Client: The target is an ASCH domain-containing protein from Candidatus Magasanikbacteria.

Target sequence: MEKTVMRMMRVKRQYFNAILAGTKPLEVRVGYSNIKGIKKGEHIRLECGRHYGIVEVADVRIYPTFAEMLAHEKAGQIVPDDSARALNILRSIYPKEKEDLGVYVFQFKVIKKATGN

Starting minibinder: NEKLKNLSFEELVELAKSKIDEERAKGISGEELSEKVLESVEGIDEFPYEMARVYILAKEKGNKKIVKKIEKAAEKDKIGELEISSEEFEKILN

Backbone model:
Amino acid sequence: MEKTVMRMMRVKRQYFNAILAGTKPLEVRVGYSNIKGIKKGEHIRLECGRHYGIVEVADVRIYPTFAEMLAHEKAGQIVPDDSARALNILRSIYPKEKEDLGVYVFQFKVIKKATGN
Amino acid sequence: NEKLKNLSFEELVELAKSKIDEERAKGISGEELSEKVLESVEGIDEFPYEMARVYILAKEKGNKKIVKKIEKAAEKDKIGELEISSEEFEKILN
Repeated sequence: MEKTVMRMMRVKRQYFNAILAGTKPLEVRVGYSNIKGIKKGEHIRLECGRHYGIVEVADVRIYPTFAEMLAHEKAGQIVPDDSARALNILRSIYPKEKEDLGVYVFQFKVIKKATGN
Repeated sequence: NEKLKNLSFEELVELAKSKIDEERAKGISGEELSEKVLESVEGIDEFPYEMARVYILAKEKGNKKIVKKIEKAAEKDKIGELEISSEEFEKILN
């Protein structure tokens, strides 16, 4: 292939299913270089095992901390099965120095539902 | 859990190798291996964990370019600044 036109993200089966069903429209990441490069309007190939779907990045929102982000975002759209513990979950994954890179929220619009590779 | 977020890249490589070996012992390979290795650890920062898996598999496949790219980033504590194209990911992970 002459040029990669679509980013790929591998996600756990639970989140793959929720994202493509539309019940988890918000994906939260810290500001690593590849995360900072994701733009509104970009299509992303989500992969889980032999299956993939396609989402569009409908919006990108950036916050200085997880707490500030959760003051403005619906935790149930980020962690549908355990929204009350969203802050604790995020802080258990990311130490403060990673949070300091910036908290990125990607709002997904499903373009192509799950299918086999 | 709190312990996972403080792992160095070298420790992440050790963890990823352990999980890859466990799943391979079950006969799992290819794209299913990638899924199972990711699933095997709860609450981990997925990007550096994925880079650790890519490092292991790139070494196995003899992809010296990717191995050196990752080693240079790890030496400088800049794994978070790695950029590996989706095409490169697919060739290594599959």

Consultant: Every structure and change in binding here is a computer prediction rather than a measurement.

Client: Would the binder substitutions Leu38Ile and Glu50Arg together mature affinity?

Consultant: No, predicted affinity erodes sharply, and no reliable complex emerges. Leu38, on helix 2, normally rests against target Arg10, Val11 and Lys12, while Glu50, on helix 3, grazes Arg10. Isoleucine may fit differently and arginine may repel Arg10, but this trial cannot separate them.

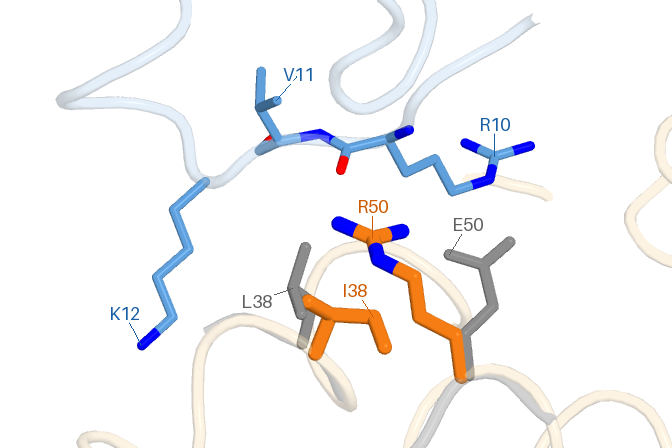
Leu38Ile and Glu50Arg overlaid on the earlier pose, with old side chains gray, new ones orange, and target Arg10, Val11 and Lys12 blue. Each close-up shows one of several predicted models, with close polar atoms joined by dashes; the text counts only contacts that most of the models share.

Client: Following Lys5Ala, how does the binder compare with the working design?

Consultant: It is predicted to bind far worse. From its loop, Lys5 hydrogen-bonds to the backbone of target Arg91 and lies against Ser92, Ile93 and Pro95. Alanine loses the bond and only brushes those residues, suggesting that lysine's reach and polar tip matter.

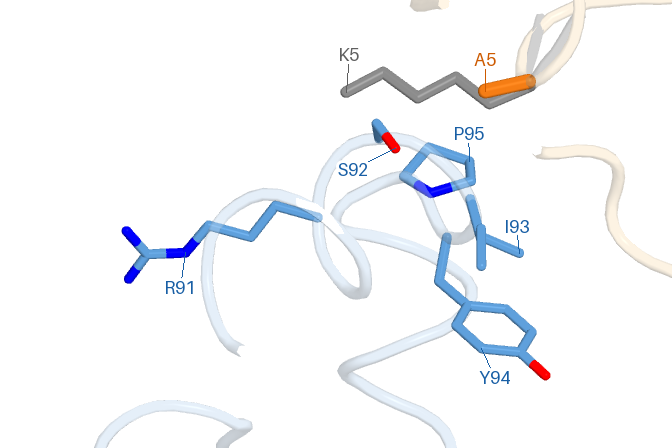
Lys5Ala beside target residues Arg91 through Pro95.

Client: After Glu31Tyr with Asp45Ala, does it bind more or less avidly?

Consultant: Much less avidly, the model suggests. On helix 2, Tyr31 keeps glutamate's contact with target Arg50 and adds Gly49. Loop residue Asp45 gives up a hydrogen bond to target Tyr32 and packing against Tyr32 and Tyr94, leaving alanine against Ile93. The binder shifts, and despite new contacts elsewhere, its Phe47 leaves target Tyr32 and Asn34. Either substitution could be responsible.

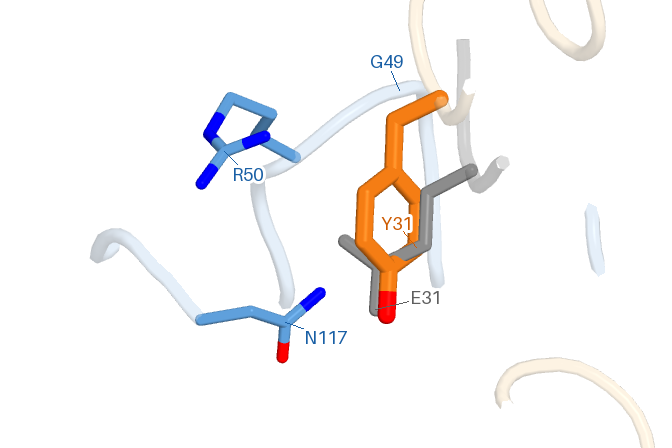
Glu31Tyr with target Gly49, Arg50 and Asn117.

Client: What's the binding verdict on Glu81Lys?

Consultant: Strongly unfavorable in the prediction, with no dependable binding arrangement. Loop residue Glu81 only skims target Ser33, which explains little. Reversing its charge may be costly against a target face rich in lysine and arginine.

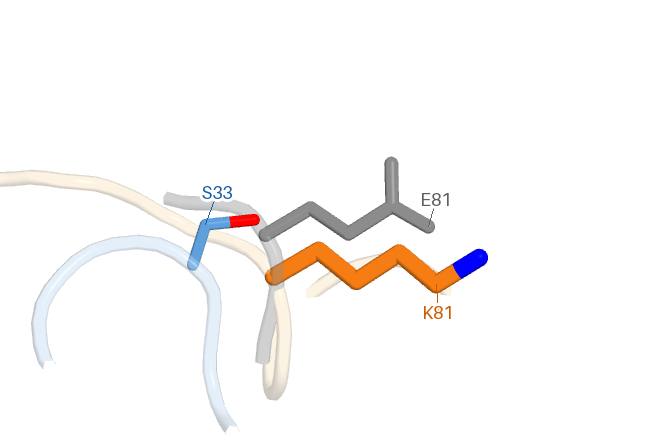
Glu81Lys overlaid on the earlier pose near target Ser33.

Client: If we introduce Glu81Thr and Glu83Leu, should we expect improvement?

Consultant: No, expect a steep decline, with the binder's placement uncertain. Both loop glutamates lightly touch target Ser33. Losing their negative charges might weaken attraction to the target, though neither substitution is isolated here.

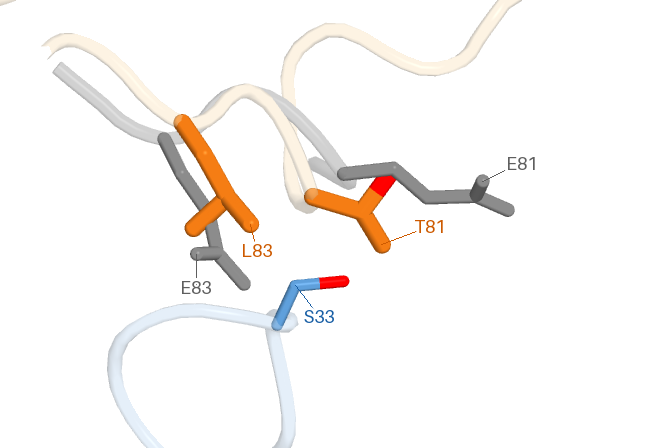
Glu81Thr and Glu83Leu overlaid on the earlier pose near target Ser33.

Client: Would Glu39Lys with Arg53Leu count as affinity-maturing?

Consultant: No, computed affinity falls a long way, and no convincing complex forms. Glu39, on helix 2, lies against target Lys12 and hydrogen-bonds to the Arg13 backbone, a setting that seems ill suited to lysine. Replacing Arg53 on helix 3 removes a like charge near target Arg10, but any benefit is hidden in this pair.

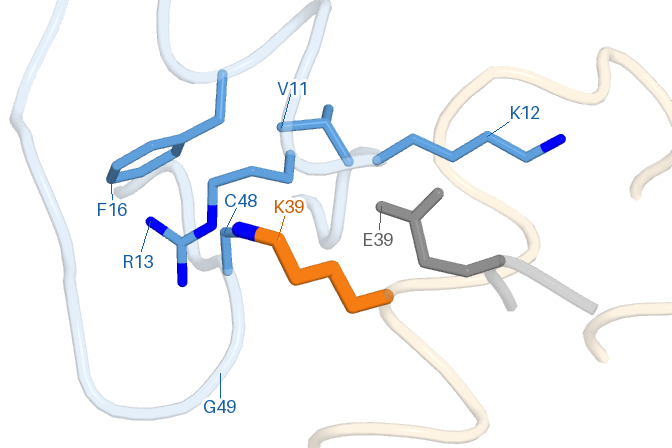
Glu39Lys overlaid on the earlier pose, with target residues including Lys12 and Arg13.

Client: How does Glu2Asp plus Lys5Ile compare with the working design?

Consultant: Predicted binding is far worse, with no trustworthy pose. Loop residue Glu2 barely reaches target Ser92. Isoleucine, like alanine, cannot supply Lys5's side-chain hydrogen bond to target Arg91, so that is the likelier cause, although Asp2 may contribute.

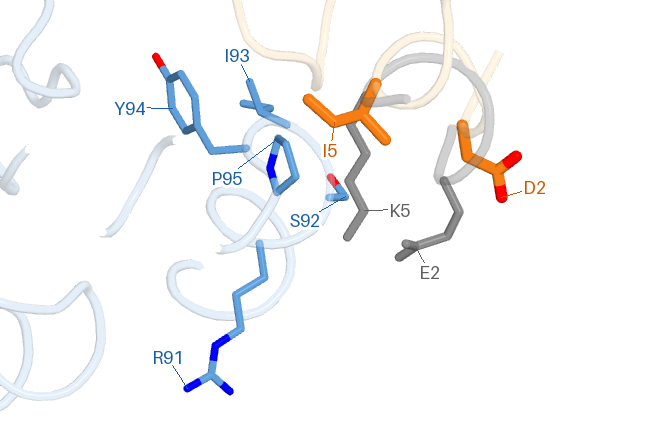
Glu2Asp and Lys5Ile overlaid on the earlier pose beside target Arg91 through Pro95.

Client: Does Leu38Met with Glu81Asp bind more or less avidly?

Consultant: Apparently neither, as modelled binding looks unchanged. Met38 gives up leucine's packing against target Arg10 through Lys12 and just grazes Lys12. Asp81 stays acidic and turns a glancing contact with target Ser33 into a hydrogen bond. Binder Glu46 also gains a salt bridge to Lys12, while binder Ser34 and Ser86 lose contacts. Gains may offset losses, and neither substitution is kept.

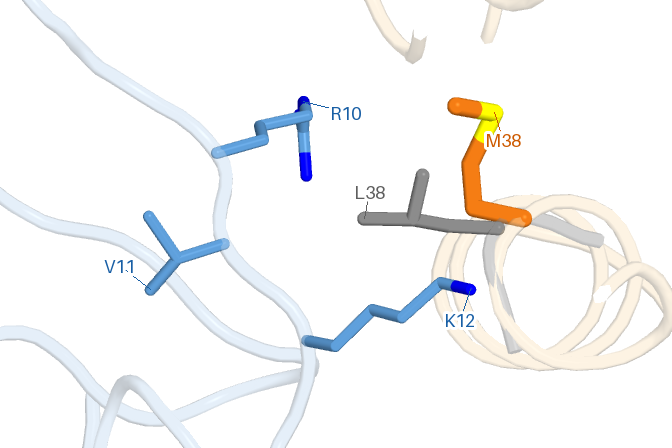
Leu38Met beside target Arg10, Val11 and Lys12.

Client: What's the verdict on Glu42Leu?

Consultant: Unfavorable, with much weaker predicted binding and no settled pose. Glu42, in the loop after helix 2, forms a salt bridge with target Lys12. Leucine offers that charge no partner, which plausibly explains the loss.

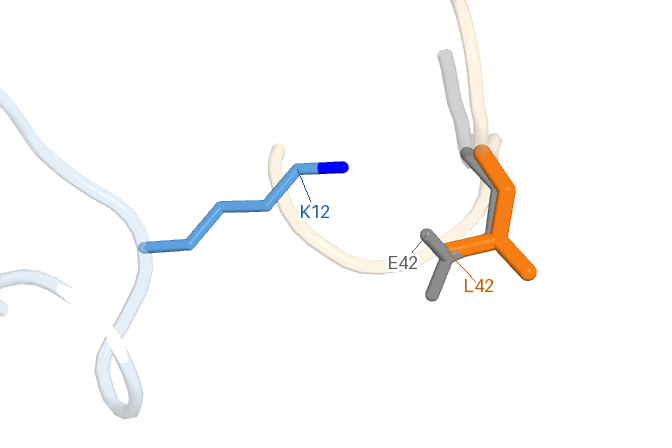
Glu42Leu beside target Lys12.

Client: Should we expect Asn94Ser to improve the binder?

Consultant: No, expect a large decline, without a reliably placed complex. Asn94 is the binder's last residue and has no consistent contact with the target, so the contacts leave this result unexplained.

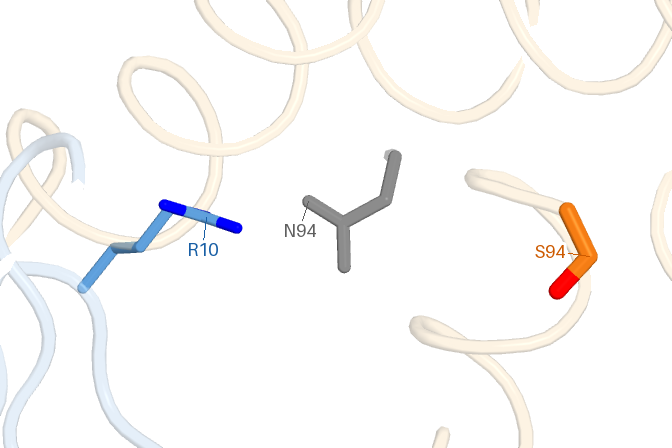
Asn94Ser overlaid on the earlier pose, with target Arg10.

Client: Would Glu35His be an affinity-maturing change?

Consultant: Yes, it is predicted to mature affinity. Glu35, on helix 2, forms a salt bridge with target Arg13 and rests against Cys48 and Gly49. Histidine surrenders the bridge, keeps the packing and hydrogen-bonds to the Gly49 backbone, while binder Glu31 leaves target Arg50. A compact polar ring seems to suit this loop better than an acid does. His35 enters the working design.

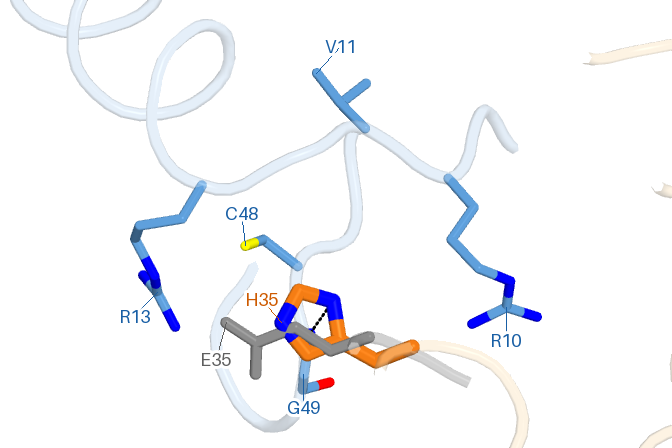
Glu35His with target Arg10, Val11, Arg13, Cys48 and Gly49.

Client: Following Glu39Leu, how does binding compare with that new working design?

Consultant: It is far worse in the model, which finds no credible pose. Leucine cannot reproduce Glu39's hydrogen bond to the target's Arg13 backbone or complement the charge of Lys12. This substitution comes alone, strengthening the inference from the lysine pairing that position 39 needs its acid.

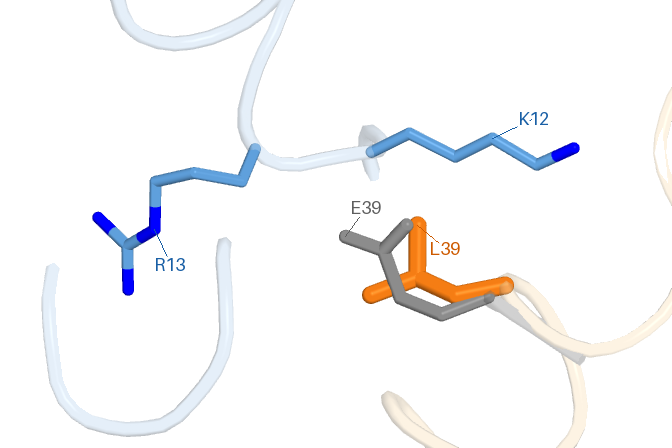
Glu39Leu overlaid on the earlier pose beside target Lys12 and Arg13.

Client: After His35Arg, does it bind more or less avidly?

Consultant: Less avidly, according to the prediction. Arginine still lies against target Cys48 and Gly49, but loses the backbone hydrogen bond and brings positive charge near target Arg13. Both glutamate and arginine lack that bond and trail histidine, suggesting that it matters more than carrying a charge here.

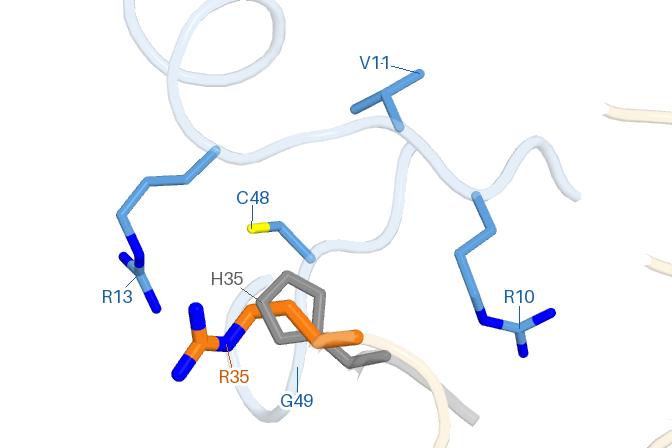
His35Arg with target Arg10, Val11, Arg13, Cys48 and Gly49.

Client: What's the verdict on Phe47Leu with Leu82Val?

Consultant: Unfavorable, with weaker computed binding. On helix 3, Phe47 contacts target Tyr32 and Asn34, whereas leucine reaches only Tyr32. Loop position 82 has no stable target contact either way, yet nearby binder Gly80 loses its backbone hydrogen bond to target Ser33. The smaller side chain at 47, a disturbed loop, or both could be responsible.

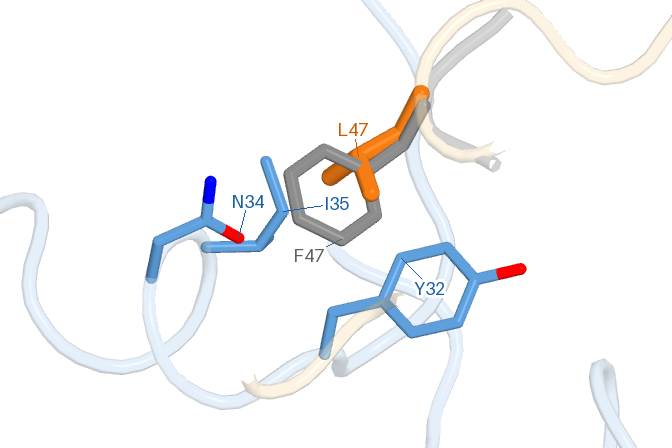
Phe47Leu beside target Tyr32, Asn34 and Ile35.

Client: If we introduce Ser34Lys, should we expect improvement?

Consultant: No, expect a major decline. Ser34, on helix 2, sits against target Arg10. Lysine finds no lasting contact, and binder Leu38 comes away from target Val11 and Lys12. A long, positive side chain probably suits this spot poorly in both size and charge.

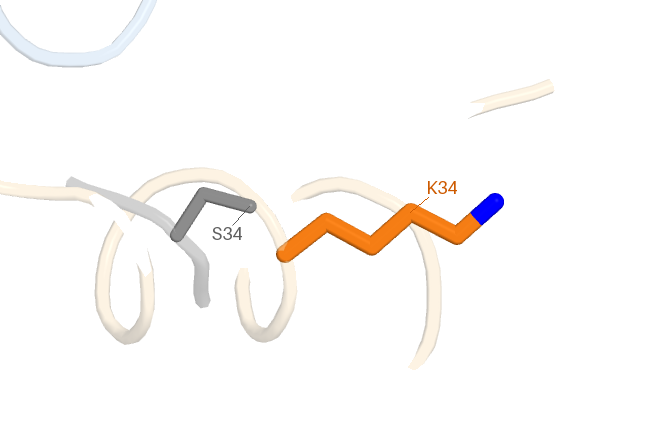
Ser34Lys, with the old binder overlaid on the new pose and no target residue close enough to draw.

Client: Would Glu2His with Glu31Asn mature affinity?

Consultant: Yes, predicted affinity rises. Position 2 has no steady target contact before or after. In the working design, Glu31 forms a salt bridge with target Arg10 but sits near the like-charged Glu47. Asparagine hydrogen-bonds to Arg10 and the Gly49 backbone without that repulsion, although binder Leu38 and Phe89 lose some packing. Asn31 looks the likelier contributor, but it is not tested alone. Both substitutions join the working design.

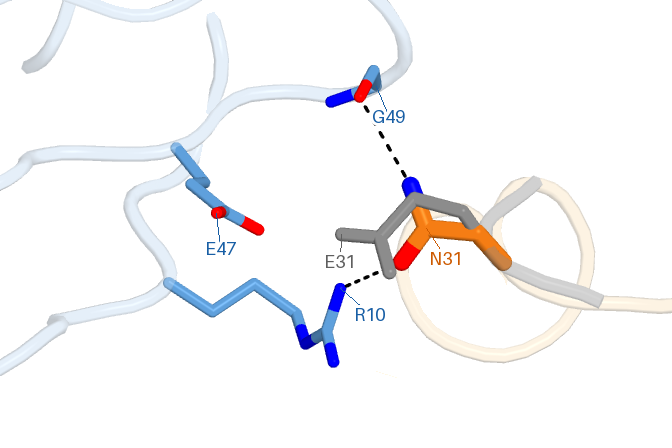
Glu31Asn with target Arg10, Glu47 and Gly49.

Client: How does Val41Ile with Glu83Tyr compare with this working design?

Consultant: It is predicted to bind far worse. The backbone of loop residue Val41 hydrogen-bonds to target Lys12, which Ile41 only brushes. Glu83 rests against target Ser33, whereas Tyr83 merely skims Val5 and Arg7. Binder Asn31 also loses its bond to target Gly49. Extra bulk at either position may unsettle the fit.

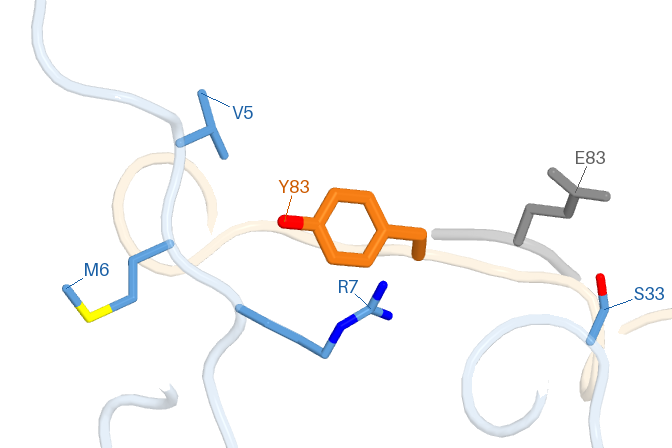
Glu83Tyr with target Val5, Met6, Arg7 and Ser33.

Client: After Asn6His and Glu87Met, is binding more or less avid?

Consultant: Much less avid in the model. Loop residue Asn6 grazes target Pro95, while Glu87, on helix 5, lies against target Met8 and hydrogen-bonds to the Arg10 backbone. Neither replacement holds a steady contact, and the binder shifts. Glu87 has more to lose, though the pairing leaves the cause uncertain.

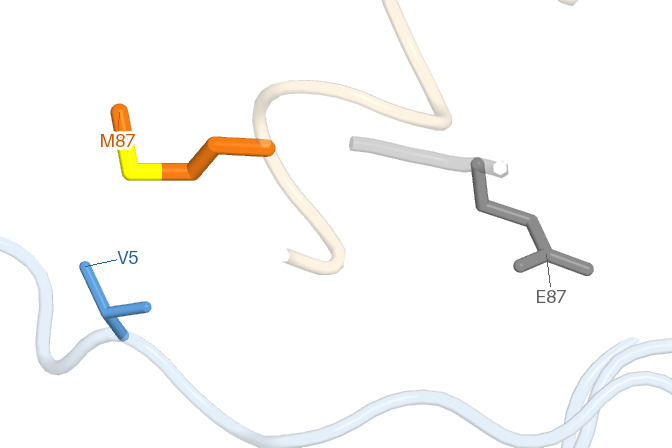
Glu87Met near target Val5, with the old binder overlaid on the new pose.

Client: Which design comes out best overall?

Consultant: The one carrying Glu2His, Glu31Asn and Glu35His. It is predicted to bind far better than the starting design, with a confidently modelled interface.

Final sequence: NHKLKNLSFEELVELAKSKIDEERAKGISGNELSHKVLESVEGIDEFPYEMARVYILAKEKGNKKIVKKIEKAAEKDKIGELEISSEEFEKILN

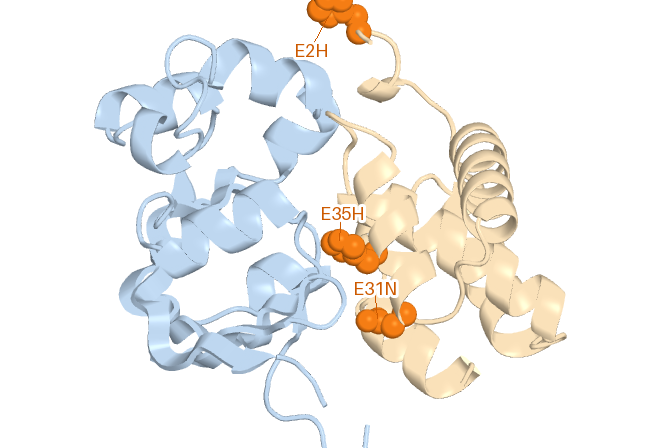
The final complex, with the target pale blue, the binder pale orange, and side chains that differ from the start as orange spheres.

Client: What does this target want from a binder?

Consultant: The predictions favor acidic partners around the target's basic stretch from Arg10 to Arg13. In the final model, binder Glu50 and Glu90 form salt bridges with Arg10, while Glu87 and Glu39 bond to the backbones of Arg10 and Arg13. Leu38 and the Val41 backbone help hold Lys12. Glu42 also looks worth keeping, although its salt bridge is not among the final contacts.

At the target's Gly49 loop, they favor compact hydrogen-bonding side chains, namely His35 and probably Asn31. Around target Tyr32 and Ser33, they favor keeping Asp45, aromatic Phe47, Pro48, the Gly80 backbone bond and acids at 81 and 83, though much of that evidence comes from paired substitutions. Long, polar Lys5 secures the patch from target Arg91 to Pro95.

They argue against positive charge at binder positions 34, 35 and 81, leucine in place of Glu39 or Glu42, and shortening Lys5. Even positions with little contact deserve care, since Asn94Ser sharply weakens predicted binding.